# A nanobody against a DUF4157 domain-containing protein

The starting nanobody lay across a helical surface of its target, a DUF4157 domain-containing protein from Chloroflexota. All structures and binding outcomes here are computed estimates, not measurements.

Target sequence: MFVNMIREIPRRTGRLIGVLIAMPPNVSLADYSIWLHTLLWYIFDLLGGPEFVQVFLRLATETRRLTQDEIMVAIDVLGPKAIRYQNVRIAQGGILQTVFRLNGNRAFATWHTINMPEGRDTNLALVVHELTHTFQYERVGSVYIGQGLWVQIRLGRKAYDYGGLAGLRDSWAAGKRYKDYNREQQGQIAQDYCALVRAEQDTTAYEPFIAELRKGLV

Starting nanobody: QVQLQESGGGLVQAGGSLRLSCAASGRGFTISYMGWFRQAPGKEREFVATVYWETGDVVYADFVKGRFTLSRDNAKNMVYLQMNSLKPEDTAVYYCGALLRRRNGGRVSATIYWGQGTQVTVSS

Structure prediction before any mutation:
């Protein structure tokens, strides 16, 4: 735990400094509230909040490592350096069952732990979806949680809708890039790419977006 | 048909070295990534090292800590795992694993292949 926390200090310090520098001189109450929430999340991150919460949750719930197949498929979609795959664990059921009842029985990622409802099937494409959230979490910090929740409140199930193969083709032609999709659309694009490759289906429209994902352009 | 062939396992004293080799044979594929996993008795198979074929980037498991070096021969579709400073806890069956891609027009297939494994035993 402490070694992994030390590795995160430069990145978390950089985020904190960035938000302090970026405070606008003329802010609305809404802009100030957003800024303050972001600041508090960055402080939480710098103090090792993600790691402490993860340790608590892993003590309260049985976990497993990613399988070799899960790692191999994830490397193909996300790239070999996207996340520290050996640090990822899957937790199923346990203390979080109340959260699953409230969130519509959906999986979610907290730092390097993928949290799955009791009895939920852990197919390879779903694991890739949740690992995309792990990658997002590493890139932006705990503020990712609020970003994802807000999208789900606004859009519900439509939060995942990126328009399929035709939508991706038209969006790329129109100049849209992977980073321009919301956090859930990004996860769903990665999931569906994984499923299409494994089913030997057409992935042409996905390829440029997945190439950007592999470069970290989330 | 695609096959992964491992070689180079054996018995070695603690502190010693071994070099594992794996070749991907067959035609009609490109390698996405290729590498090594290991399985000790009574334990789950665990990641050791892999190379992403397009870029040559290598990723190591944390327990490797510079003791193992993965290299490749792109022309021969081979990977090599140089294992130095071996410890008794490195005793396991080492498996070569690869994700191989085939492209037919706009369709992409990716299939995971496993070798049969090679025994590495490190005596104290």

Residues are numbered sequentially along each chain, not by an antibody scheme.

The nanobody's Tyr33, Phe37, Ile112 and Trp114 gathered around target Met72, while its Ser32, Leu99 and Arg101 met target Asp76. CDR2 covered the target loop at Pro80 and Lys81, and CDR3 reached another at Glu200 and Asp202. Each mutant was built on the best design so far, called the current lead.

## CDR3 and CDR1 at the acidic patches

The R107L replacement in CDR3 brought a predicted loss in complex formation. Arg107 had rested against target Asp202, and the mutant had no reliable docked structure. Leucine probably suited this acidic loop less well than a long, positive side chain.

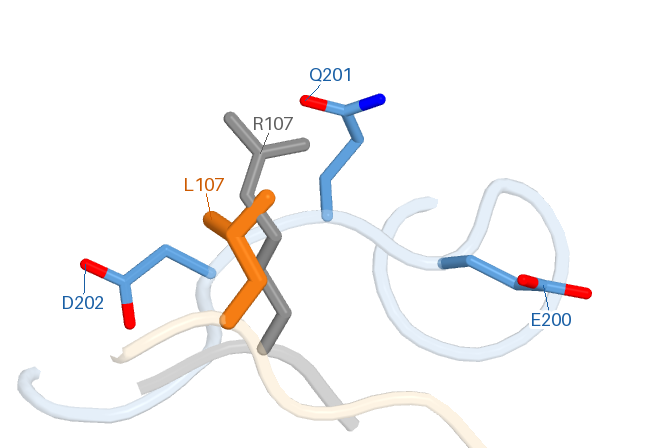
R107L near target Glu200, Gln201 and Asp202, with the old side chain gray, the new one orange and target residues blue. The close-ups each come from a single predicted structure, whose polar contacts are dashed; the discussion ignores those that don't recur across predictions.

Swapped into the current lead, S32D in CDR1 impaired predicted binding. Ser32 had hydrogen-bonded to target Asp76. The mutant could not be placed with confidence, plausibly because aspartate set one negative charge against another.

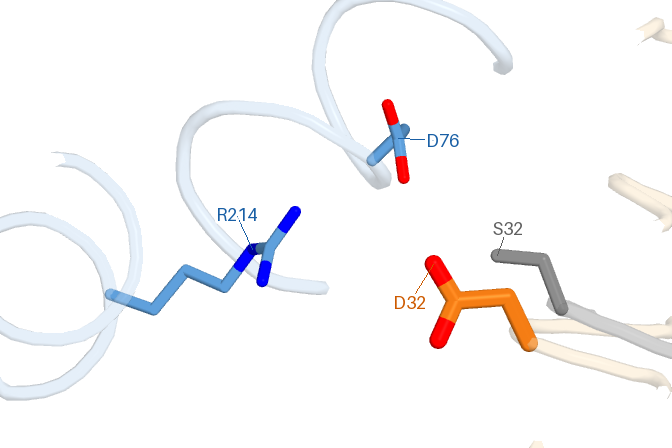
S32D with target Asp76 and Arg214.

Against the target, the R107P mutant was predicted to perform worse than the current lead, and its position was uncertain. Like leucine, proline removed the positive charge beside target Asp202, and it may also have constrained the CDR3 backbone.

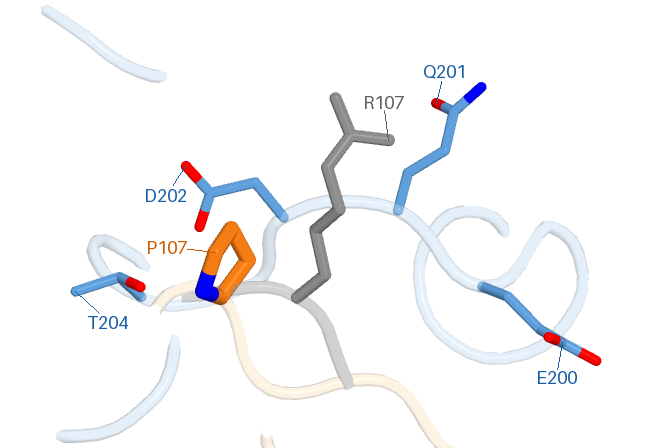
R107P with target Glu200, Gln201, Asp202 and Thr204.

For R103D in CDR3, the computed consequence was a loss, with no dependable binding mode. Arg103 had made no steady target contact, so contacts did not explain this result. Reversing a charge near an acidic surface may have been unfavorable even at a distance.

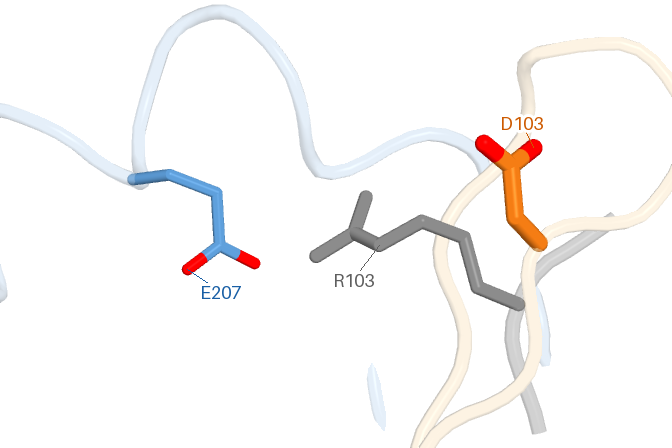
R103D with target Glu207.

## The central helix and its flanking loops

Introducing Y33R into CDR1 weakened modelled binding and left the docking unresolved. Tyr33 had packed against target Met72, Ile75 and Asp76 and hydrogen-bonded to the backbone of Met72 and Val73. Although arginine could in principle pair with Asp76, its charge probably fitted poorly beside the greasy methionine and isoleucine.

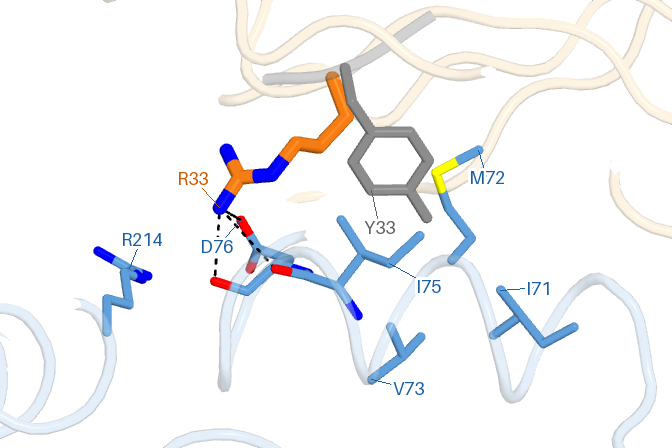
Y33R with target Met72, Val73, Ile75 and Asp76.

The mutant combining L99Y, R107I and I112R in CDR3 fell below the current lead in the predictions and had no trustworthy placement. The original side chains had touched target Asp76, Asp202 and Met72, respectively. Removing charge from the acidic loop or adding it beside methionine could each have hurt, but their effects could not be separated.

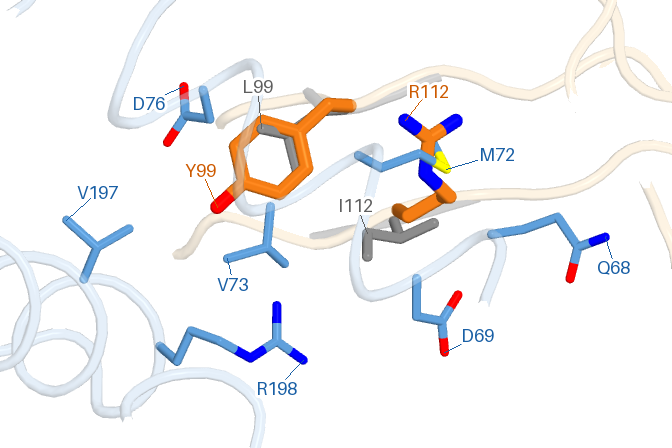
L99Y and I112R laid onto the earlier design's pose, with target Met72, Val73 and Asp76.

Together, D57Y in CDR2 and G106Y and A110F in CDR3 produced a predicted loss, without a convincing complex. Asp57 had formed a salt bridge with target Lys81, which tyrosine could not reproduce. Gly106 had only grazed target Asp202 and Thr204, and Ala110 target Val197, but such light contact did not guarantee room for aromatic rings.

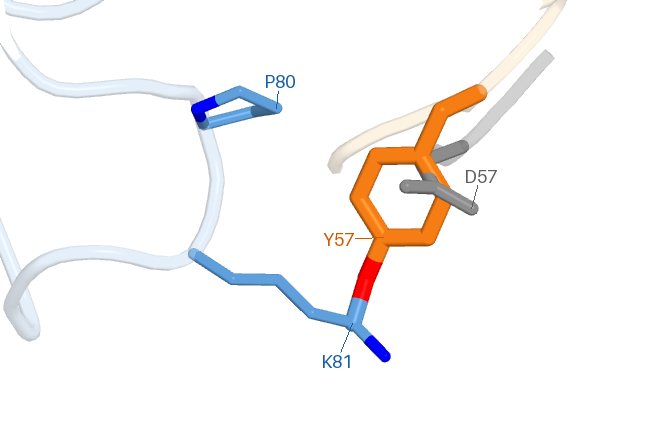
D57Y with target Pro80 and Lys81.

Placed in the current lead, L99K, R107N and A110E reduced expected binding, and no clear orientation emerged. This set put charges where the nanobody had met target Asp76 and Val197 with nonpolar groups, and removed the arginine beside Asp202. No single replacement could be blamed.

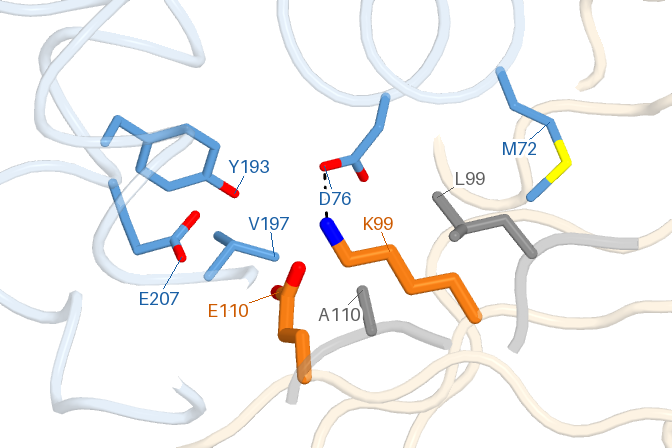
L99K and A110E with target Met72, Asp76, Tyr193 and Val197.

The Y33F mutant was predicted to perform better and became the current lead. Phenylalanine kept the packing against target Met72, Ile75 and Asp76 while giving up the hydroxyl and its hydrogen bonding to the backbone. Alongside the arginine result, this suggested that the site valued nonpolar contact over polar bonding.

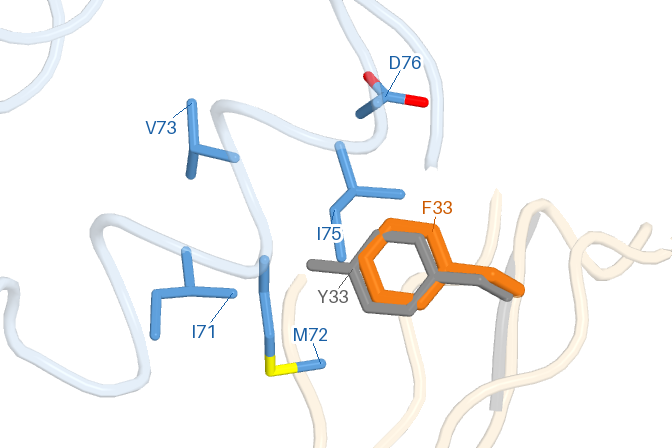
Y33F with target Met72, Val73, Ile75 and Asp76.

## CDR3 from Asp69 to Thr204 of the target

With Phe33 in place, L99Y, R107Y and I112Y caused a large predicted loss and left no credible docked model. Leu99 had contacted target Asp76, Ile112 had lain against Asp69 and Met72, and Arg107 had skimmed the loop from Glu200 to Asp202. The added rings may have crowded the interface, although the lost arginine offered another explanation.

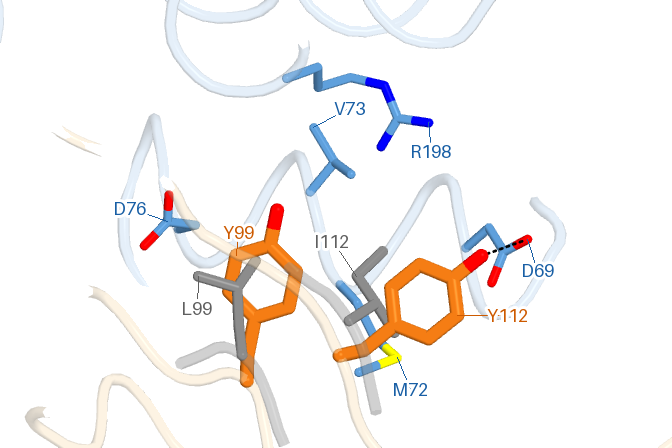
I112Y and L99Y with target Asp69, Met72, Val73 and Asp76.

Added to the current lead, A110M sharply impaired modelled binding, leaving the mutant's position undetermined. Ala110 had only brushed target Asp76 and Val197. Methionine probably needed more space than was available, a reading consistent with the earlier mutants carrying phenylalanine or glutamate here.

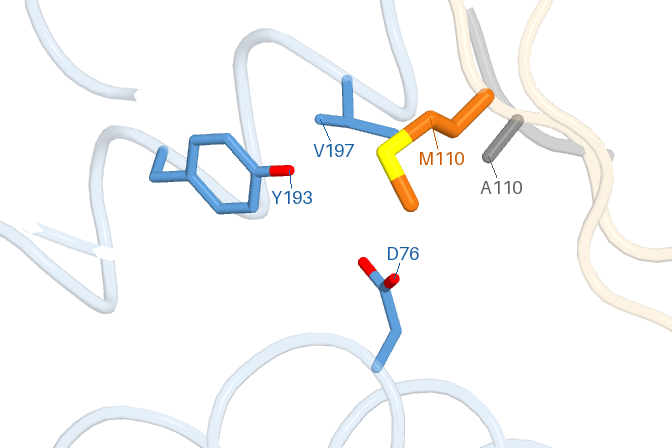
A110M with target Asp76, Tyr193 and Val197.

The mutant bearing R101T, G106S and R107K was expected to perform far worse than the current lead and could not be docked reliably. Arg101, though close to the like charge of target Arg214, had made a salt bridge with Asp76 and a hydrogen bond to Tyr193. Threonine's short, neutral side chain was unlikely to replace these. However, the backbone of Gly106 had hydrogen-bonded to target Thr204, and Arg107 had bordered the acidic loop, so the cause remained shared or uncertain.

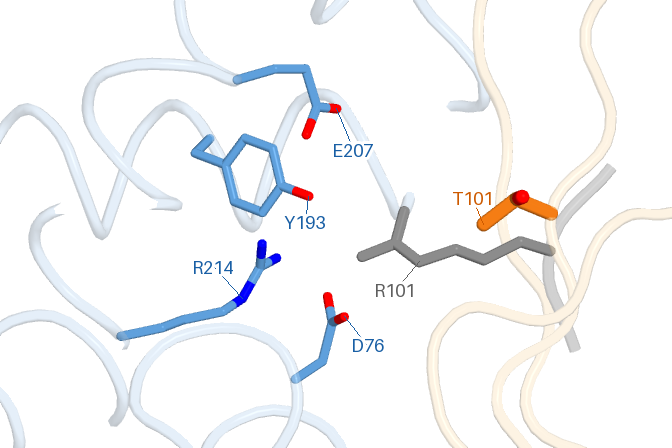
R101T with target Asp76, Tyr193, Glu207 and Arg214.

## The surface around target Met72, Val73 and Asp76

F33I, L99Y and S109R together gave a large predicted gain, and this mutant became the current lead. Ile33 retained the contacts with target Met72, Ile75 and Asp76, Tyr99 reached Val73 as well as Asp76, and Arg109 lay against Glu200 as serine had. Elsewhere, framework Phe47 met target Ile71, Asn104 hydrogen-bonded to Glu200, and Arg107 settled against that glutamate, while Gly106 lost its bond to Thr204.

The smaller, branched isoleucine may have let the surfaces seat more closely, but this mutant could not apportion the credit. It did show that Tyr99, present in earlier losing combinations, could be accommodated.

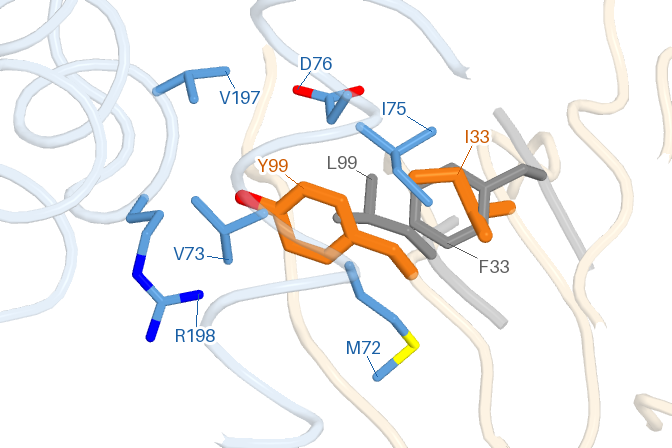
F33I and L99Y with target Met72, Val73, Ile75 and Asp76.

Swapped into this new lead, Y99K severely weakened predicted binding, and no well-defined complex remained. Tyr99 had covered target Val73 and Asp76. Despite the neighboring acid, the position appeared to prefer the broader nonpolar surface of tyrosine or leucine to a flexible, charged lysine.

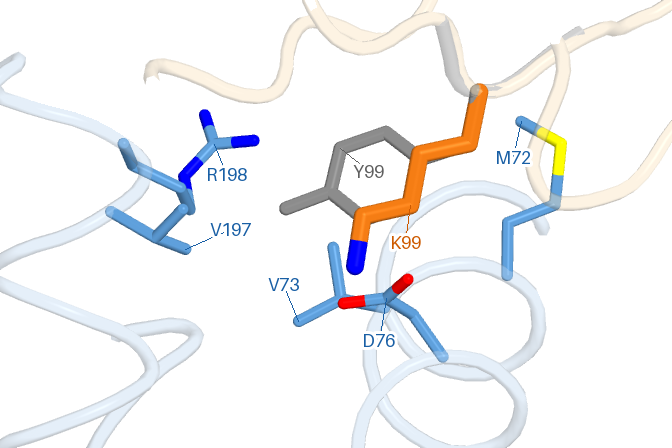
Y99K laid onto the earlier design's pose, with target Met72, Val73 and Asp76.

The mutant carrying Y99L, R109S and I112V was predicted to perform on a par with the current lead, which was retained. Leu99 contacted target Met72, Val73 and Asp76, and Ser109 still met Glu200. Val112 kept Met72 but lost isoleucine's reach to Asp69 and Val73. Phe47 moved from target Ile71 to Gln86 and Arg103 gained a salt bridge with Glu207, while the hydrogen bonds from Asp62 to Gln86 and Asn104 to Glu200 disappeared.

Because positions 99 and 109 had reverted without a net cost, Ile33 was the likeliest source of the earlier gain, although compensation by Val112 could not be excluded.

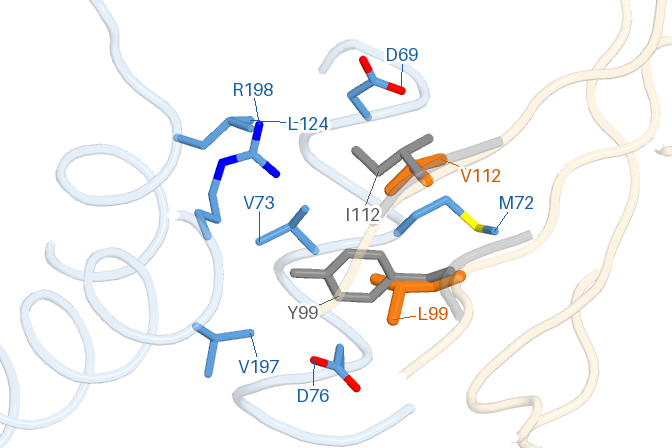
Y99L and I112V with target Asp69, Met72, Val73 and Asp76.

## The complete interface

The best design carried Y33I, L99Y and S109R. Its interface was modelled with confidence, and it was predicted to bind far better than the starting nanobody.

Final sequence: QVQLQESGGGLVQAGGSLRLSCAASGRGFTISIMGWFRQAPGKEREFVATVYWETGDVVYADFVKGRFTLSRDNAKNMVYLQMNSLKPEDTAVYYCGAYLRRRNGGRVRATIYWGQGTQVTVSS

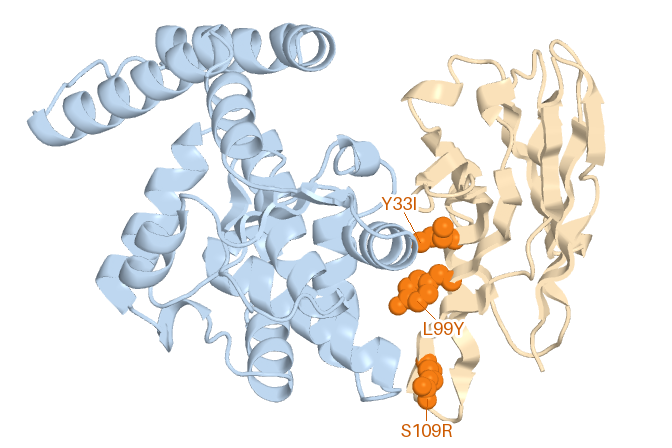
The whole final complex, with the target pale blue, the nanobody pale orange and side chains that differ from the start as orange spheres.

The predictions favored a nonpolar cover for target Met72, Val73 and Ile75: isoleucine at nanobody position 33, tyrosine or leucine at 99, and isoleucine or valine at 112, supported by framework Phe37 and Trp114. Around it, the best design kept Ser32 and Arg101 for target Asp76, Asp57 for Lys81, and Arg107 beside the Glu200 loop. Its framework Glu46 and Asp62 paired with target Arg65 and Arg84, although neither was varied. Position 109 accepted serine or arginine, whereas 110 appeared to need a small side chain against target Val197.

The predictions argued against arginine at 33, lysine at 99, aspartate at 32 or 103, leucine or proline at 107, and added bulk at 110. On this target, a nearby acid was not sufficient reason to place a positive charge within the nonpolar center.